# Nanobody mutations against a DUF6310 domain-containing protein

The target is a DUF6310 domain-containing protein from Cystobacterineae.

Target sequence: MPHAGGANAHNKCADRIKNNSFPGWDVLVNGKQFDALVLATRTLWKVKTDDFDIHSPRSQAFFAKVKLPEIRREAKLAAQCGYNFVVGVKSAAHKAALEKLDKTLTIVVMNWC

Starting nanobody, numbered sequentially rather than by an antibody scheme: QVQLVESGGGLVQAGGSLRLSCAASGFTFDDYNVHWYRQAPGKEREWVAAIFKNSDTTHYADSVKGRFTISRDNAKNTVYLQMNSLKPEDTAVYYCNVLSYENDPDYDDYWGQGTQVTVSS

In silico complex, binder last:
């Protein structure tokens, strides 16, 4: 399905994922929308393009903590359907904040973004 | 450095069995999802099976479900694909694969060299 809503920067980041099988499209898996699919490695992506680094460290920790349950739900759904799951973020600080909370997540800094 | 080595391929008659192995070095399998793919001559690489980290949950392509079993031995850092009731259409080079972003914020995936399975009719 074509990207629905979202900022142009968000969609560009998702479309530029290496080997993205459906650039310009979101992927629906059991009613949940993912930002990209790489068929060659059976990988679903969620892309987070928030300007994480502009926030104070306290706000950063809060933001990561508040977003974590949804990310975990998406990861569980991908795994239940037999897909790898990756969260794309814009900065190393965002990656570190999420990894501190859950080391089982695969977080990639999207340097093309 | 990460390395994956497949083994256990060979020639077998239809209805027979083979067990493939994927041995890893440079990392531990228990932290990664491990997938098997296969590629027949002139065809696109096809997903076969996966075993997922944390829960050892397994998934299979419809074409192999009930005949193939994927398993993991973390003590040997090895993943296996037990292939039973083999058919000529299972003939392919079989590859194991993990997805890892350890070394590169862009992204990495690791593949073995493959092991040939040939099923004669």
């Amino acid at each position: 399905m074509p990207h629905a809503g979202g900022a142009n920067a968000h969609n560009k980041c998702a479309d530029r994922i290496k080997n993205n099988s459906f650039p310009g499209w979101d992927v629906l898996v059991n009613g949940k929308q993912f930002d990209a699919l790489v068929l060659a490695t059976r990988t679903l992506w969620k892309v987070k393009t928030d300007d994480f680094d502009i926030h104070s460290p306290r706000s950063q920790a809060f933001f990561a903590k508040v977003k974590l349950p949804e990310i975990r739900r998406e990861a569980k759904l991908a795994a239940q359907c037999g897909y790898n799951f990756v969260v794309g973020v814009k900065s190393a600080a965002h990656k570190a904040a999420l990894e501190k909370l859950d080391k089982t997540l695969t977080i990639v800094v999207m340097n093309w973004c | 450095q990460v390395q994956l080595v497949e083994s256990g391929g060979g020639l077998v008659q239809a209805g027979g069995s083979l067990r493939l192995s994927c041995a890893a070095s440079g990392f531990t399998f228990d932290d990664y999802n491990v997938h098997w793919y296969r590629q027949a001559p002139g065809k696109e690489r096809e997903w076969v099976a996966a075993i997922f980290k944390n829960s050892d949950t397994t998934h299979y392509a419809d074409s192999v479900k009930g005949r193939f079993t994927i398993s993991r031995d973390n003590a040997k850092n090895t993943v296996y694909l037990q292939m039973n009731s083999l058919k000529p259409e299972d003939t392919a080079v079989y590859y194991c694969n993990v997805l890892s972003y350890e070394n590169d914020p862009d992204y990495d995936d690791y593949w073995g060299q493959g092991t040939q399975v040939t099923v004669s009719s």

Every structure and outcome here comes from comparing computed models of the interface; none is measured.

## D106->N

What should we expect from D106->N in the nanobody's CDR3? Predicted binding is comparable to that of the starting design, which remains our template. The acid only grazes target W112, whereas the neutral amide rests against it, to no evident benefit.

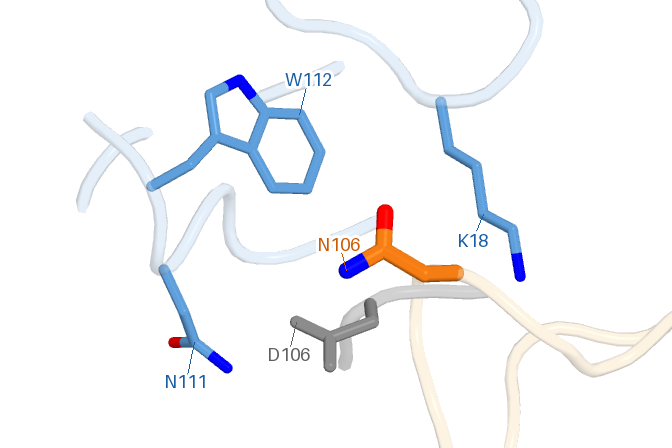
D106->N is shown with the old side chain gray, the new one orange, and target K18, N111 and W112 blue. Each close-up shows one of several predicted models, with close polar atoms joined by dashes; the text counts only contacts that most of the models share.

## F52->L

Would F52->L in CDR2 mature affinity? No, it erodes predicted affinity. The phenyl ring lies against target A79, G82 and Y83, and with leucine the complex cannot be placed reliably. Perhaps the smaller side chain covers this patch less well.

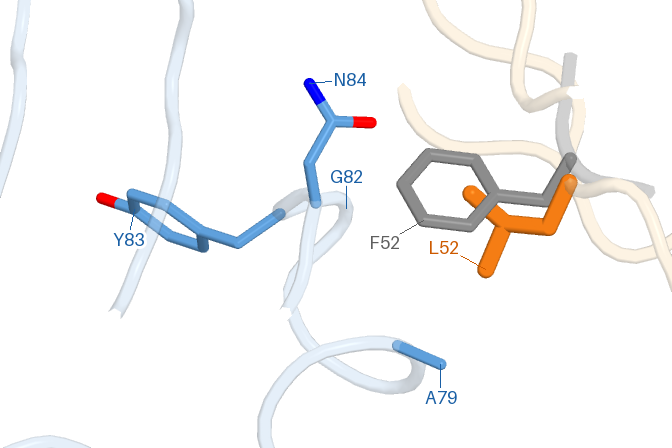
F52->L appears beside target A79, G82, Y83 and N84.

## Y107->H

Does Y107->H in CDR3 make a tighter or a looser binder? Neither: modelled affinity matches the template. Tyrosine leans on target K18 and histidine finds no lasting partner, so that contact seems dispensable.

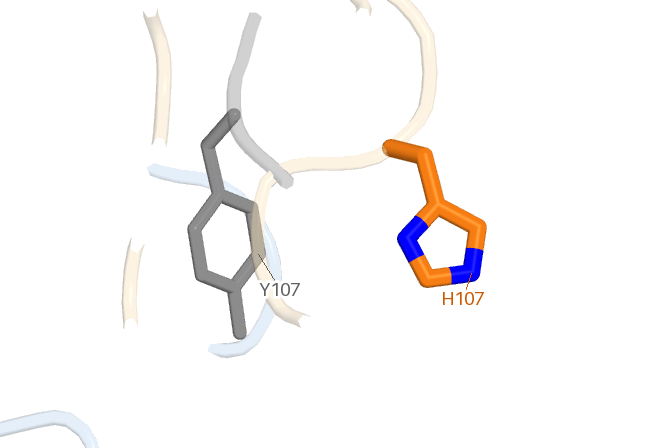
Y107->H is shown with the old binder overlaid on the new pose and no target residue near enough to draw.

## F52->Y

Does F52->Y raise, lower or preserve binding? It is predicted to lower it. Adding a hydroxyl to the ring that meets target A79, G82 and Y83 leaves the binding pose uncertain. The polar group may be hard to accommodate there.

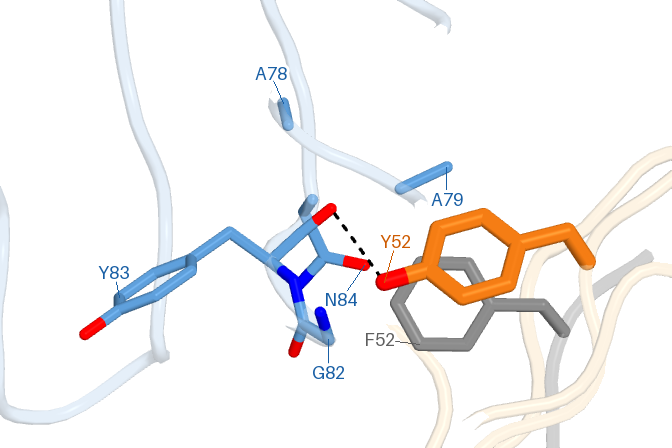
F52->Y is drawn with target A78, A79, G82, Y83 and N84.

## N33->D

How should a candidate with N33->D in CDR1 fare? Binding is predicted to be severely impaired. Asparagine hydrogen-bonds to target N84, while aspartate yields no trustworthy pose. The two are similar in shape, so the lost hydrogen-bond donor or the added charge is the likely cause.

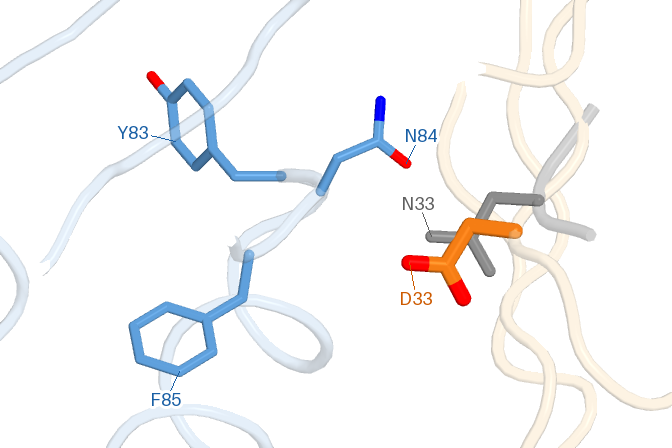
N33->D appears near target Y83, N84 and F85.

## D104->A

Is D104->A in CDR3 an affinity-maturing mutation? Yes, predicted affinity improves, and this candidate becomes the template. Aspartate has no stable partner, but alanine's methyl group meets target V108, plausibly a better match for that nonpolar strand residue.

Elsewhere, binder W47 gains target G82, and binder T57 reaches target A79 and Q80. Binder H35 leaves target R42, and binder Y37 and H59 lose hydrogen bonds to the target backbone.

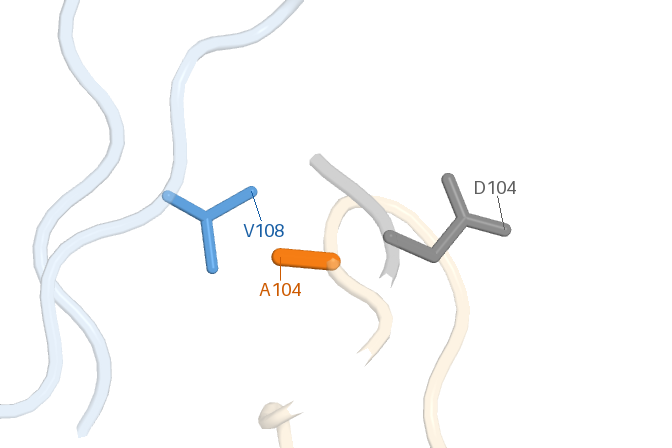
D104->A is shown beside target V108.

## A104->R

Is the A104->R candidate tighter or looser? Looser, by prediction, so alanine stays. Arginine gives up target V108 without finding a steady replacement, and the contacts just gained by binder W47 and T57 disappear. With both aspartate and arginine behind alanine, the site appears to prefer something small and uncharged.

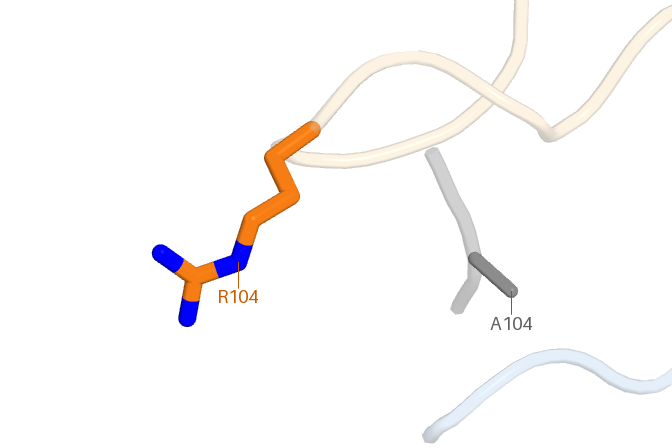
A104->R is shown with the old binder superimposed on the new pose and no target residue within drawing range.

## F52->I

Which way does F52->I move binding? It raises predicted binding greatly and joins A104 in the template. The nanobody shifts, and isoleucine sits against target T104 instead of the ring's patch at A79, G82 and Y83. Binder Y37 now hydrogen-bonds to target R42, binder W47 trades target R42 for C81, and binder K53 moves its hydrogen bond from the backbone of target T104 to that of L105. Binder N33 releases target N84.

Isoleucine branches closer to the backbone than leucine, which may suit this arrangement. However, leucine and tyrosine are tested only alongside binder D104, so shape need not be the whole difference.

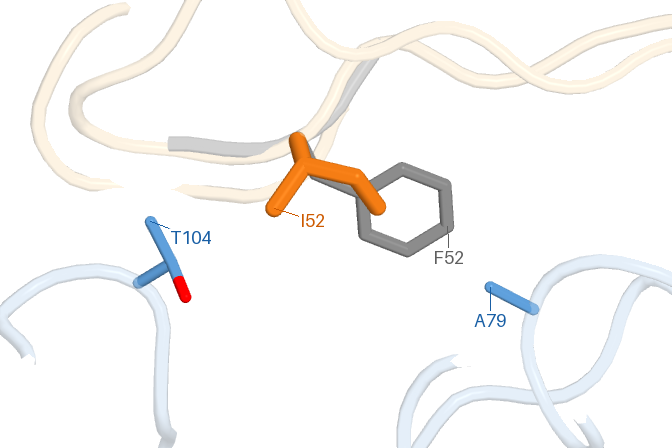
F52->I is drawn with target A79 and T104, the old binder overlaid on the new pose.

## Y107->S

What is the outlook for Y107->S? Binding is expected to be comparable, and the template stands. In the shifted pose, tyrosine hydrogen-bonds to target N19 and also lies against V38 and T41, whereas serine merely brushes T41. New contacts from binder Y101 to target T106 and binder A104 to target V108 may compensate.

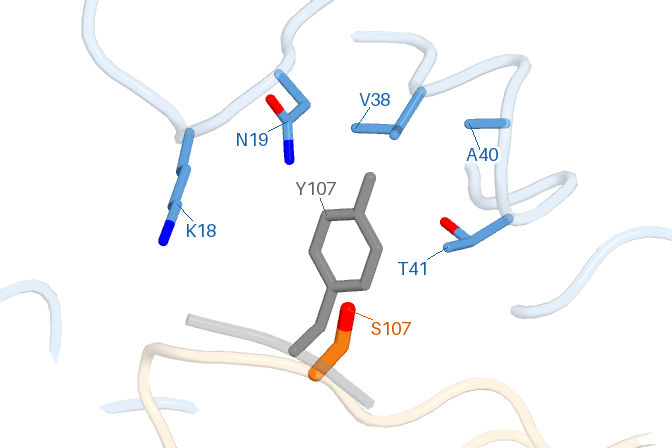
Y107->S appears with target K18, N19, V38, A40 and T41.

## K53->H

Would K53->H in CDR2 count as maturation? No, computed affinity falls sharply. Lysine lies along target T104 and L105 and hydrogen-bonds to the latter's backbone. With histidine no dependable pose emerges, possibly because a short, rigid ring cannot reproduce lysine's flexible reach.

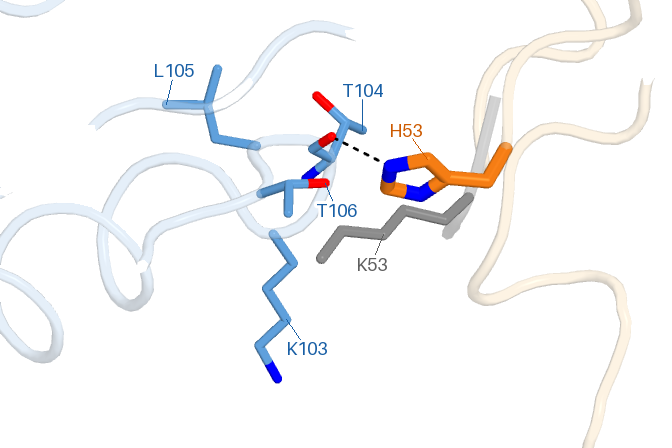
K53->H is shown beside target K103, T104, L105 and T106.

## A104->D

With isoleucine now at 52, does A104->D tighten or loosen binding? The candidate is predicted to be far looser. Alanine only skims target V108 and N111 here, and aspartate holds no steady contact, so local packing hardly explains so large a loss.

The pose moves, however: binder Y37 loses target R42 and binder W47 loses target C81, while starting contacts such as binder N33 with target N84 return. The template's arrangement thus seems to depend on position 104 as well as 52.

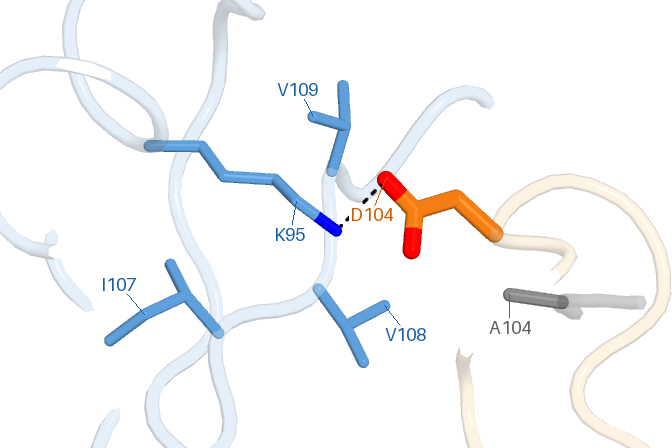
A104->D is drawn with target K95, I107, V108 and V109.

## N54->G

Does N54->G in CDR2 raise, lower or preserve binding? It preserves modelled binding and is not carried forward. Asparagine rests on target K103 and hydrogen-bonds to its backbone, while glycine scarcely reaches target K103 and T104. A hydrogen bond can be worth little when water can replace it, as may happen here.

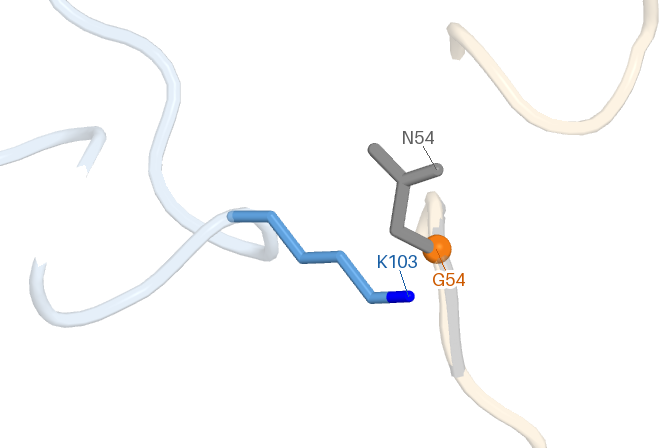
N54->G appears next to target K103.

## L99->P

What should L99->P in CDR3 do? Predicted binding is impaired. Leucine spans target T41, T43 and N84, and proline keeps only N84. Binder Y101 also turns from target W45 and V108 toward T43. Both proline's short reach and its constrained backbone could contribute.

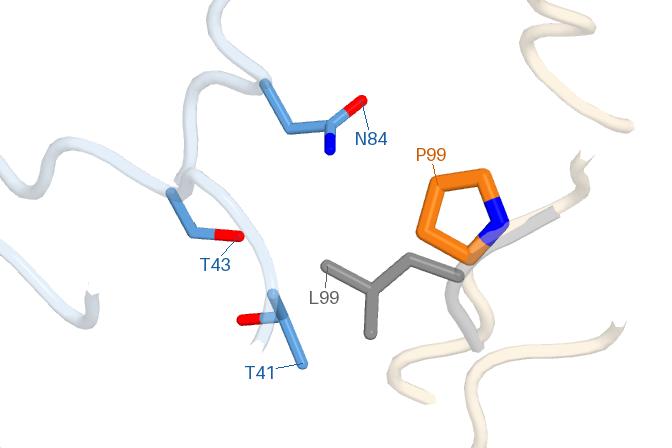
L99->P is shown with target T41, T43 and N84.

## D109->Y

Does D109->Y in CDR3 mature affinity? No, it erodes predicted affinity badly. Tyrosine keeps aspartate's contact with target T41 and even adds a hydrogen bond. But the nanobody repositions, separating binder Y37 from target R42 and binder W47 from target C81, just as with A104->D. The bulky ring may buy a local bond at the expense of the wider interface.

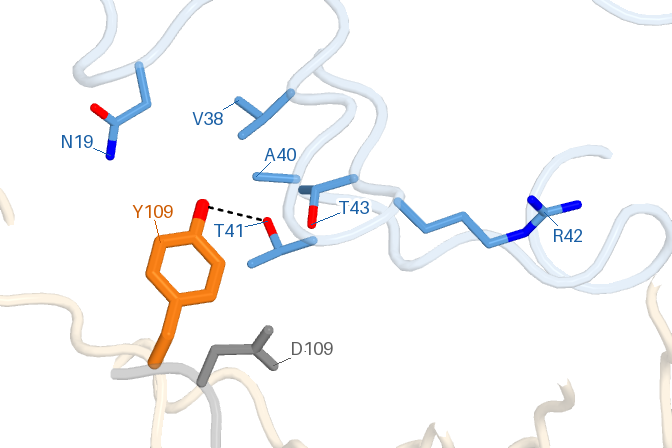
D109->Y appears among target N19, V38, A40, T41, R42 and T43.

## L99->Y

Is L99->Y tighter or looser than the template? It is computed to be much looser. Of leucine's partners, target T41, T43 and N84, tyrosine retains only T41, and binder N97 loses its hydrogen bond to target R42. Together with proline, this suggests a site suited to a medium-sized aliphatic side chain.

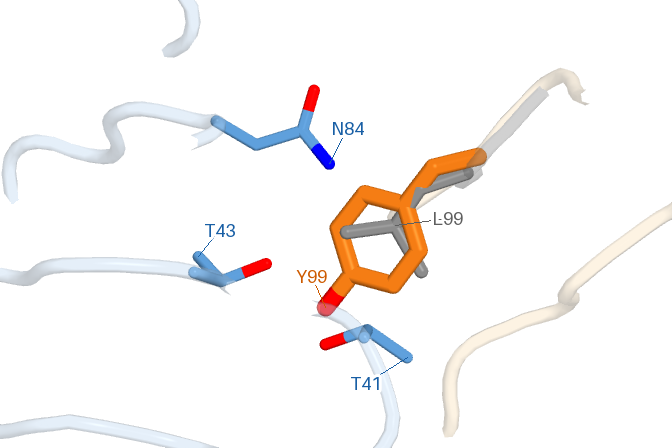
L99->Y is drawn beside target T41, T43 and N84.

## D106->S

Does binding rise, fall or hold with D106->S? It is predicted to hold, leaving the template unchanged. In this pose aspartate forms a salt bridge with target K18, and serine substitutes a hydrogen bond. As with asparagine earlier, the negative charge appears unnecessary.

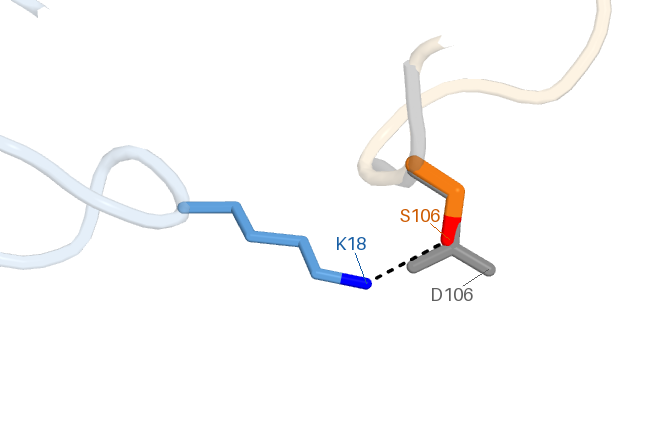
D106->S is shown next to target K18.

## What does this target want from a binder?

The best design carries D104->A + F52->I and is predicted to bind far better than the start, with a confidently modelled interface.

Its sequence: QVQLVESGGGLVQAGGSLRLSCAASGFTFDDYNVHWYRQAPGKEREWVAAIIKNSDTTHYADSVKGRFTISRDNAKNTVYLQMNSLKPEDTAVYYCNVLSYENAPDYDDYWGQGTQVTVSS

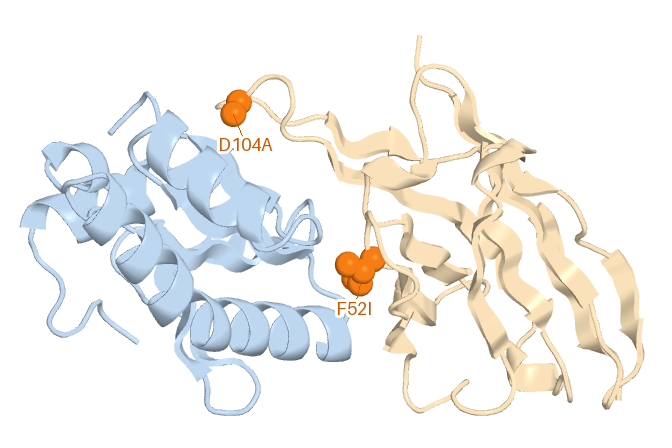
The whole final complex shows the target in pale blue, the binder in pale orange, and side chains changed from the start as orange spheres.

The predictions favor isoleucine at binder position 52, against target T104, together with small, uncharged alanine at 104. They also favor a long hydrogen-bond donor, lysine, at 53 for the backbone of target L105, and aliphatic leucine at 99 across target T41, T43 and N84.

In the favored pose, binder Y37 and N97 hydrogen-bond to target R42, and binder H35 to target N84. Aromatic binder W47 covers target Q80, C81 and G82, while binder Y101 covers target W45, V86 and V108. These binder positions are never mutated, so their importance is inferred from contacts alone.

Binder positions 54, 106 and 107 tolerate the replacements tried, without gain. The predictions disfavor aspartate or arginine at 104, histidine at 53, proline or tyrosine at 99 and tyrosine at 109, as well as, in the starting design, aspartate at 33 and leucine or tyrosine at 52.